Redesigning a nanobody against a Bacteroidota type II RelE/ParE family toxin

Target toxin: MEKIFEVILSSTAIDSYEAIVEQIHARWGEKVANKFELKAFKTLEILKDKPFVFKEIDNYPNLRKGLVNKNCSFFYEVSSSQVQILFFWDNRQEPLFNE

Starting nanobody, numbered sequentially along the chain: QVQLVESGGGMVQPGGSLRLSCAASGFTFRGKIMSWVRRAPGKGPEWVSTIMGGGGLTYYADSVKGRFTISRDNAKNTLYLQMNSLKPEDTALYYCARPGYVGTIRLPLGYWGQGTQVTVSS

This is the structural model for those sequences.
Amino acid sequence: MEKIFEVILSSTAIDSYEAIVEQIHARWGEKVANKFELKAFKTLEILKDKPFVFKEIDNYPNLRKGLVNKNCSFFYEVSSSQVQILFFWDNRQEPLFNE
Amino acid sequence: QVQLVESGGGMVQPGGSLRLSCAASGFTFRGKIMSWVRRAPGKGPEWVSTIMGGGGLTYYADSVKGRFTISRDNAKNTLYLQMNSLKPEDTALYYCARPGYVGTIRLPLGYWGQGTQVTVSS
Repeated sequence: MEKIFEVILSSTAIDSYEAIVEQIHARWGEKVANKFELKAFKTLEILKDKPFVFKEIDNYPNLRKGLVNKNCSFFYEVSSSQVQILFFWDNRQEPLFNE
Repeated sequence: QVQLVESGGGMVQPGGSLRLSCAASGFTFRGKIMSWVRRAPGKGPEWVSTIMGGGGLTYYADSVKGRFTISRDNAKNTLYLQMNSLKPEDTALYYCARPGYVGTIRLPLGYWGQGTQVTVSS
């Protein structure tokens, strides 16, 4: 029987997520923003069953990088029963961990 | 300061309708995830509904699906809850809040208004 993890967003995750959605809405409108939001939360739902589906970041144990799409990543940690989403990142910016 | 002010509550017979409003100020309302939460006498808070910041996605607790509709007007900085087919068990103090849940995903501690009372009785 697979274990179900509780997925929780931090305050920083909500702030970064909403900032990205507002940029998408401003640049490409409501339809594109809604498509992004559906994809984002569908992706987070996967983590309830498969919290380890995305790779750990080199040299940062317990920190994992997920993808919403090619333009947006998110970073999270897995504990015994929880997946904590730490923040979202616009990949069109300078890479956070590869520099 | 973040301020959320609910209105539109009242007394209504079973089967009736009410529309709640929440005036938001002190933050950029557009793009923010917003929720309705209710608290019946002697009970803890119960999540009712959430609307996403992108403007089109909505989520509902099973107890209200098909009867309640959440919406927003970003130009007026206002969140709405249309409540139809009201039942006595919908009697509660209704709060406009951020955050709540998105589906089963938990969001952090947020801000609440003062609430507006909805009473459904014969």

All structures and binding changes here are computed predictions, unconfirmed by measurement.

The first variant pairs I33R in CDR1 with G56Y in CDR2 and is predicted to compromise affinity severely. Originally, I33 rests against target Y17, and the backbones of I33 and G56 hydrogen-bond to target E18 and N34, respectively. The variant yields no reliable pose, so its contacts cannot explain the loss. The starting design remains the current lead.

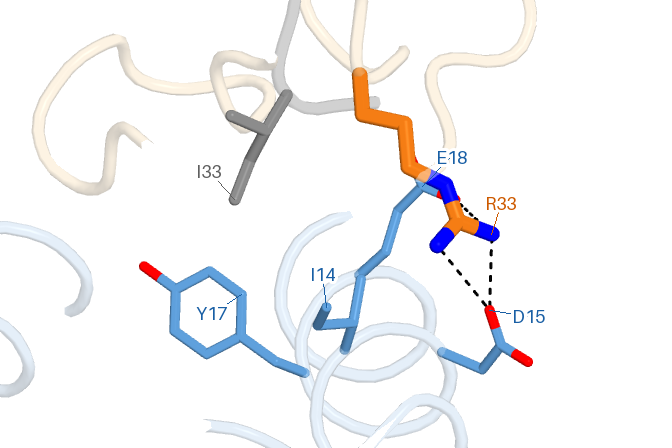
I33R near target I14, D15, Y17 and E18, with the old side chain gray, the new one orange and target residues blue. Only one of the repeated predictions is pictured each time, with dashes for its possible hydrogen bonds; the text follows the consensus of the predictions, so the two can differ.

If R30N in CDR1 and I105N in CDR3 are introduced, binding is expected to suffer greatly. In the lead, R30 lies against target E22, while I105 nestles among target V7, F41, L44 and E45. Polar asparagine probably suits that largely hydrophobic patch poorly, though the variant cannot be placed with confidence.

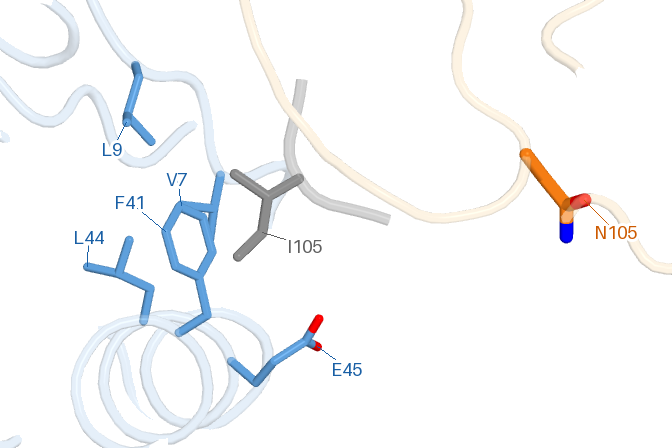
I105N, overlaid on the earlier pose, among target V7, L9, F41, L44 and E45.

For P108E in CDR3, the predicted effect on binding is favorable. Proline touches target L9, S10, S11 and I14; glutamate lies against target I8 and S10 and makes a backbone-to-backbone hydrogen bond with target L9. Unlike proline, it has a backbone NH to donate, which plausibly extends the pairing with the target's strand. This becomes the current lead.

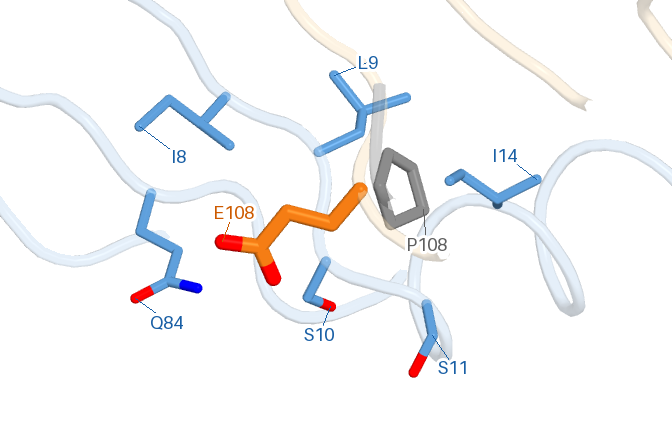
P108E beside target I8, L9, S10, S11, I14 and Q84.

Following I105F and R106Q in CDR3, the nanobody is predicted to bind far more weakly. Phenylalanine may crowd the patch around target F41, and glutamine cannot keep R106's salt bridge to target E6. Without a trustworthy pose, both explanations remain conjecture.

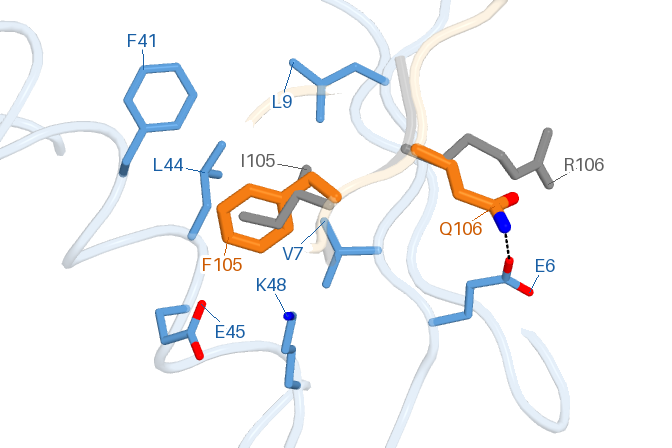
I105F and R106Q near target E6, V7, F41, L44 and E45.

Together, G31K in CDR1 and R106F sharply reduce predicted affinity. K31 settles against target E22, which glycine only grazes. F106 keeps the backbone bonds to target V7 and L9 but loses the salt bridge to target E6. Strand pairing survives, and either swap could be responsible.

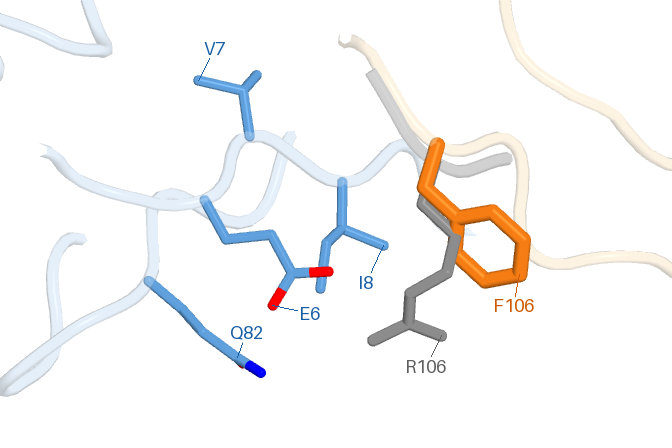
R106F beside target E6, V7, I8 and Q82.

If T104H and G110S are introduced in CDR3, the computed verdict is improvement. Threonine's hydrogen bond to target K48 gives way to a glancing histidine contact, and position 110 has no lasting contact before or after. Elsewhere, binder E108 gains a hydrogen bond to target Q84, so the benefit may be indirect. Both swaps enter the current lead.

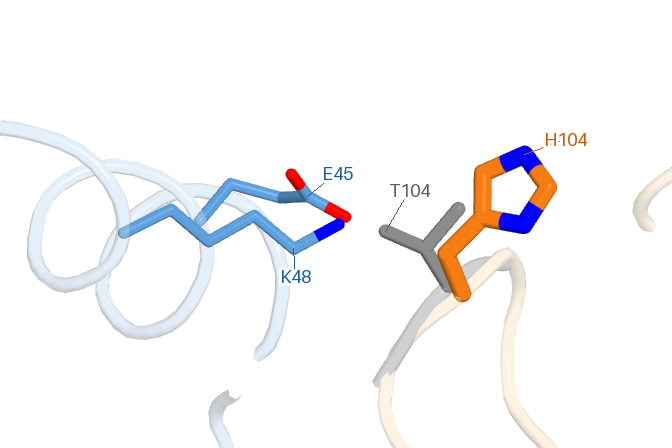
T104H near target E45 and K48.

For G31I with L57F in CDR2, the predicted effect is strongly unfavorable. I31 presses against target E18 and E22, and F57 reaches target N34 as well as L38. However, the pose shifts: binder G54 loses its backbone bond to target E37, while M52 and P99 part from target Y17 and I14. The added bulk seems to unseat existing contacts.

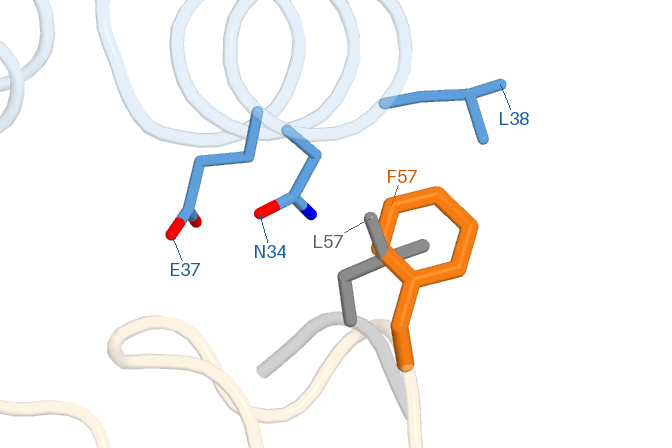
L57F beside target N34, E37 and L38.

Following G31K alone, modelled binding is much weaker. Lysine contacts target E22 and hydrogen-bonds to target H25, yet binder E108 loses its bond to target Q84 and binder L109 leaves target S11. Glycine may let the nanobody seat itself in a way that larger residues disturb, even when they add local contacts.

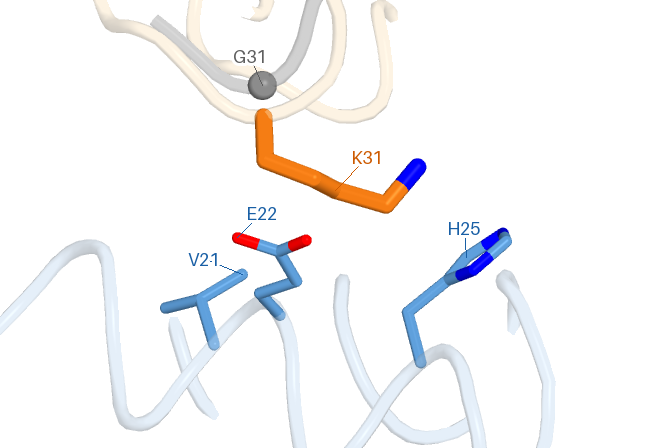
G31K near target V21, E22 and H25.

The K32Y and G53D swaps, in CDR1 and CDR2, badly compromise predicted affinity. In the lead, K32 only brushes target E18, and G53 only brushes target E37. No dependable pose emerges, but aspartate so near a glutamate could cause repulsion.

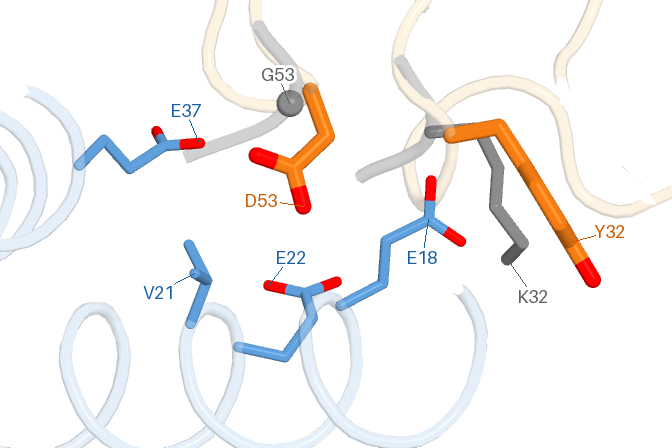
K32Y and G53D, overlaid on the earlier pose, near target E18, V21, E22 and E37.

If R98A and R106N are introduced in CDR3, a large impairment is expected. Two salt bridges disappear, from R98 to target E18 and from R106 to target E6. Binder K32 picks up a bridge to target E18 and N106 retains the strand pairing, but these apparently do not compensate.

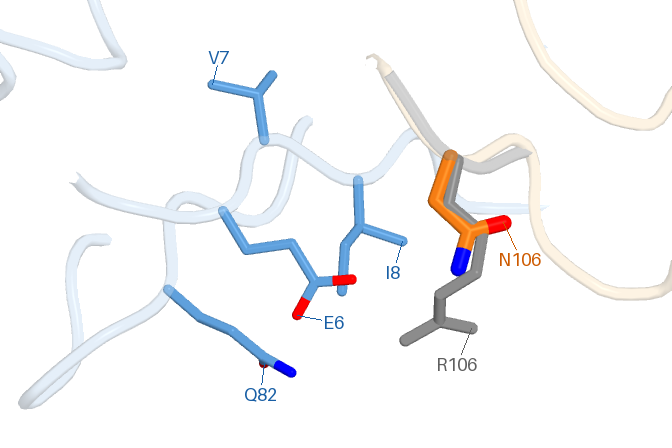
R106N beside target E6, V7, I8 and Q82.

For I33N with P99Y in CDR3, the computed effect is highly unfavorable. Y99 touches target I14 as proline does. N33, however, gives up isoleucine's packing against target Y17 and E18 and its backbone bond to the latter, merely skimming target E37. That loss is a plausible cause, although the swaps are not separated.

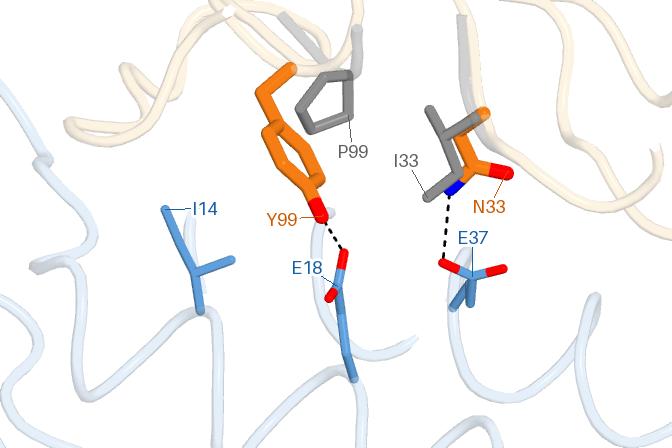
I33N and P99Y near target I14, E18 and E37, with the old binder overlaid on the new pose.

Following L57V and Y59K in CDR2, predicted binding is far weaker. Valine keeps contact with target L38 and adds target N34, while lysine loses tyrosine's faint touch on target E37 and L38. Nearby glycines gain backbone bonds, but binder M52 and P99 separate from target Y17 and I14, suggesting that this packing matters more.

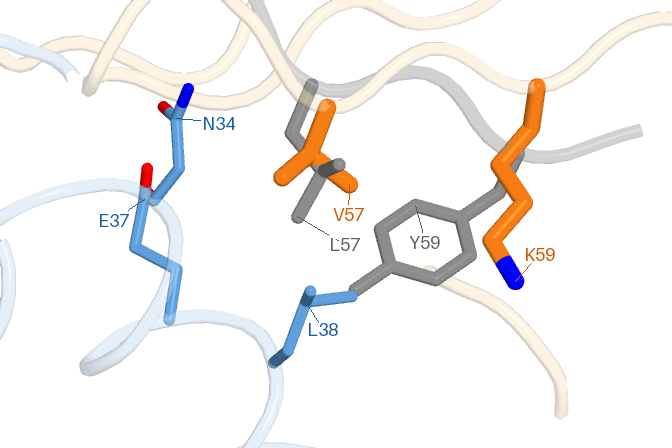
L57V and Y59K beside target N34, E37 and L38.

Combining I33Y with G55R in CDR2 greatly lowers predicted affinity. Y33 adds hydrogen bonds to target Y17 and E37 and reaches target F41. R55 meets target H25, where glycine makes only light contacts elsewhere on the target. Binder M52 again loses target Y17, perhaps displaced by the new ring, and binder L109 loses target S11.

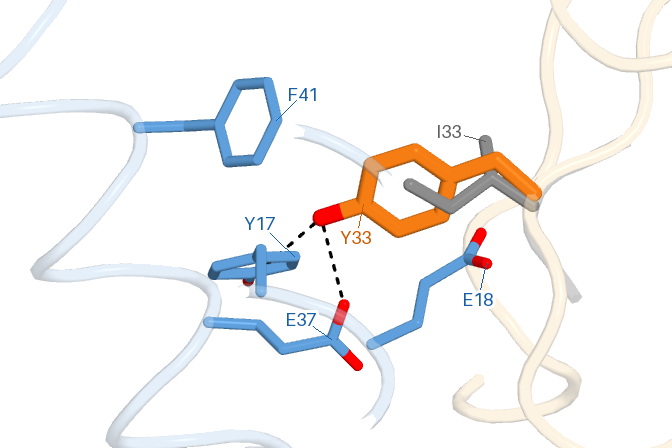
I33Y among target Y17, E18, E37 and F41.

If M52L is introduced in CDR2, the predicted verdict is impairment. Methionine spans target Y17, E37 and F41, whereas the shorter, branched leucine reaches only the last two. Binder H104 gains contacts with target E45 and K48, but this single swap suggests that methionine's reach is worth more.

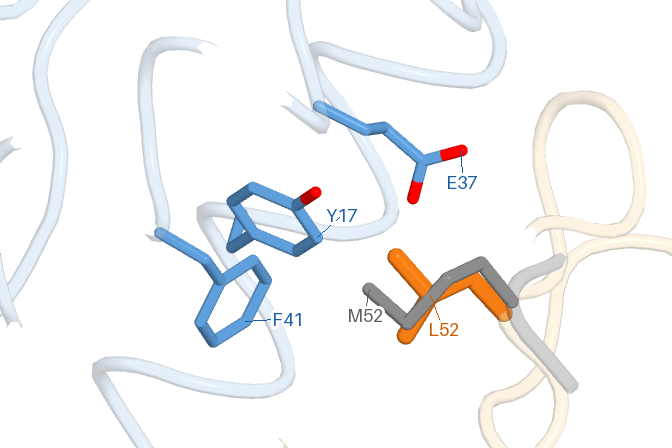
M52L beside target Y17, E37 and F41.

For M52H, the modelled effect is strongly unfavorable. Histidine hydrogen-bonds to target E37 and still touches target F41, but it too misses target Y17, and binder L109 leaves target S11. A polar ring probably fits between these aromatic residues less well than a flexible, nonpolar chain.

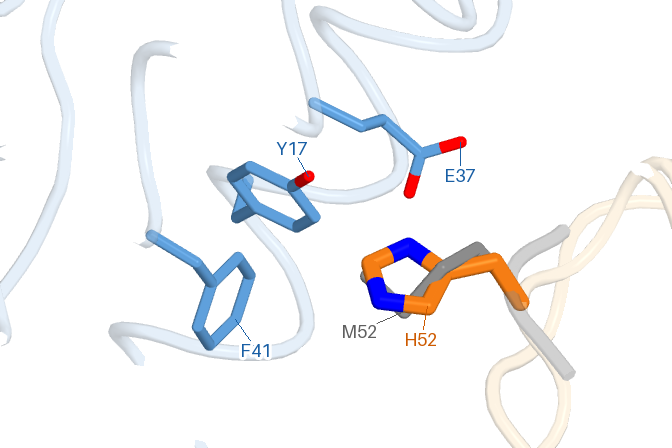
M52H beside target Y17, E37 and F41.

Following P99G and H104G, the nanobody is predicted to bind more strongly. Position 99 gives up target I14, and position 104 still only grazes target K48. The gains lie with other residues: R98 adds a salt bridge to target D15, the G103 backbone bonds to target K48, and K32 settles against target E18. A more flexible CDR3 may permit this, outweighing lost contacts with target Q84 and S11. This becomes the current lead.

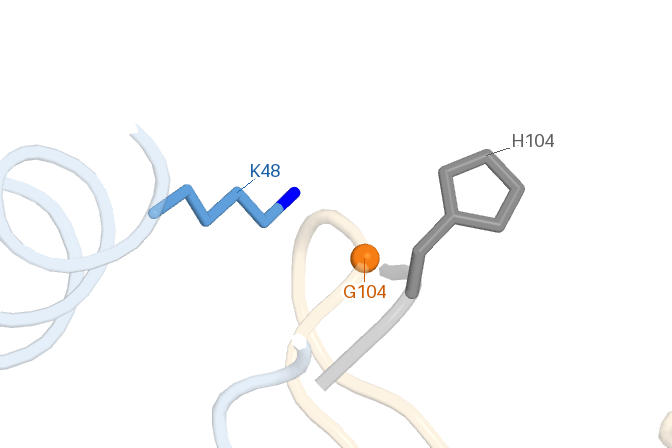
H104G near target K48.

The V102M and G103D swaps in CDR3 severely compromise predicted affinity. Position 102 still touches target F41, and position 103 keeps its backbone bond to target K48, so local contacts do not explain the drop. Farther away, binder R30 loses a salt bridge to target E22.

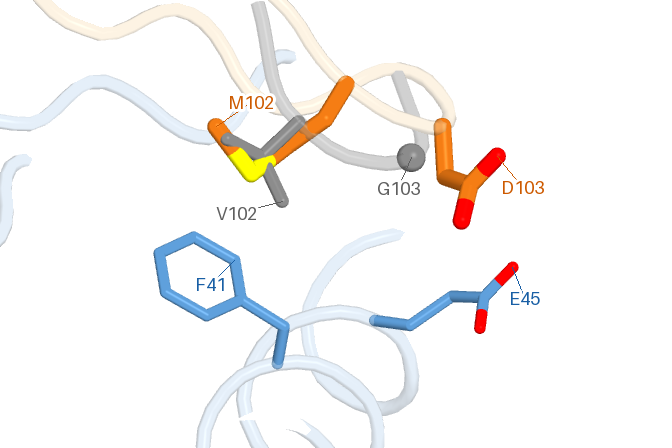
V102M and G103D near target F41 and E45.

If G54Q in CDR2 and R106E are introduced, binding is expected to weaken. Q54 trades glycine's backbone bond to target E37 for contacts with target V21, H25 and A33 and a hydrogen bond to target E22. E106 preserves the strand pairing but puts a negative charge beside target E6, likely turning attraction into repulsion.

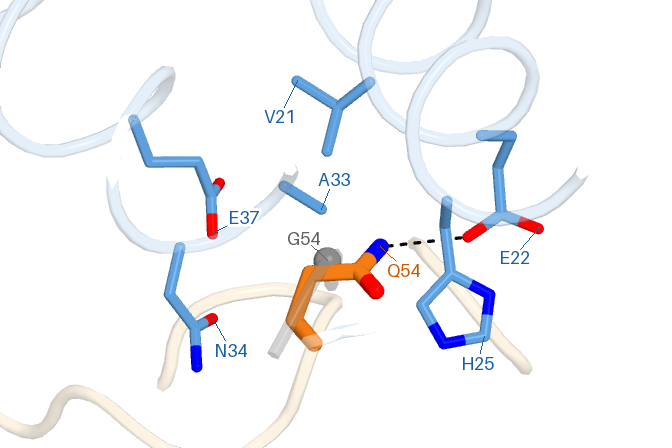
G54Q among target V21, E22, H25, A33, N34 and E37.

The best design carries P99G, T104G, P108E and G110S and is predicted to bind far better than the start, with a confidently modelled interface.

Final nanobody: QVQLVESGGGMVQPGGSLRLSCAASGFTFRGKIMSWVRRAPGKGPEWVSTIMGGGGLTYYADSVKGRFTISRDNAKNTLYLQMNSLKPEDTALYYCARGGYVGGIRLELSYWGQGTQVTVSS

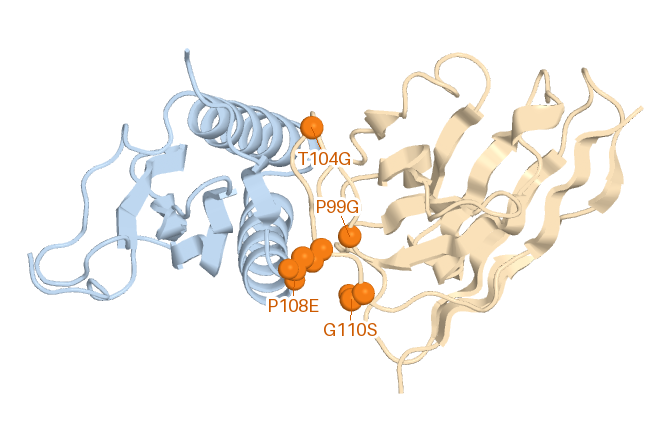
The final complex, with the target pale blue, the binder pale orange and side chains that differ from the start as orange spheres.

The predictions favor a CDR3 whose backbone pairs with target V7 and L9 through positions 106 and 108, with glutamate preferred to proline at 108. They also favor positive residues facing the target's acids: R106 at target E6, R98 at target D15 and E18, and R30 at target E22. Nonpolar packing comes from binder I33 and M52 at target Y17, and from binder M52, V102, I105 and L107 around target F41. Single swaps support E108, M52 and G31, while other preferences, including glycines at 99 and 104, rest on paired swaps or contacts alone.

The predictions disfavor bulk at 31, polar replacements at 33, 52 and 105, and removal of those arginines. Extra contacts from a larger side chain deserve caution, because against this target they often come with lost contacts elsewhere.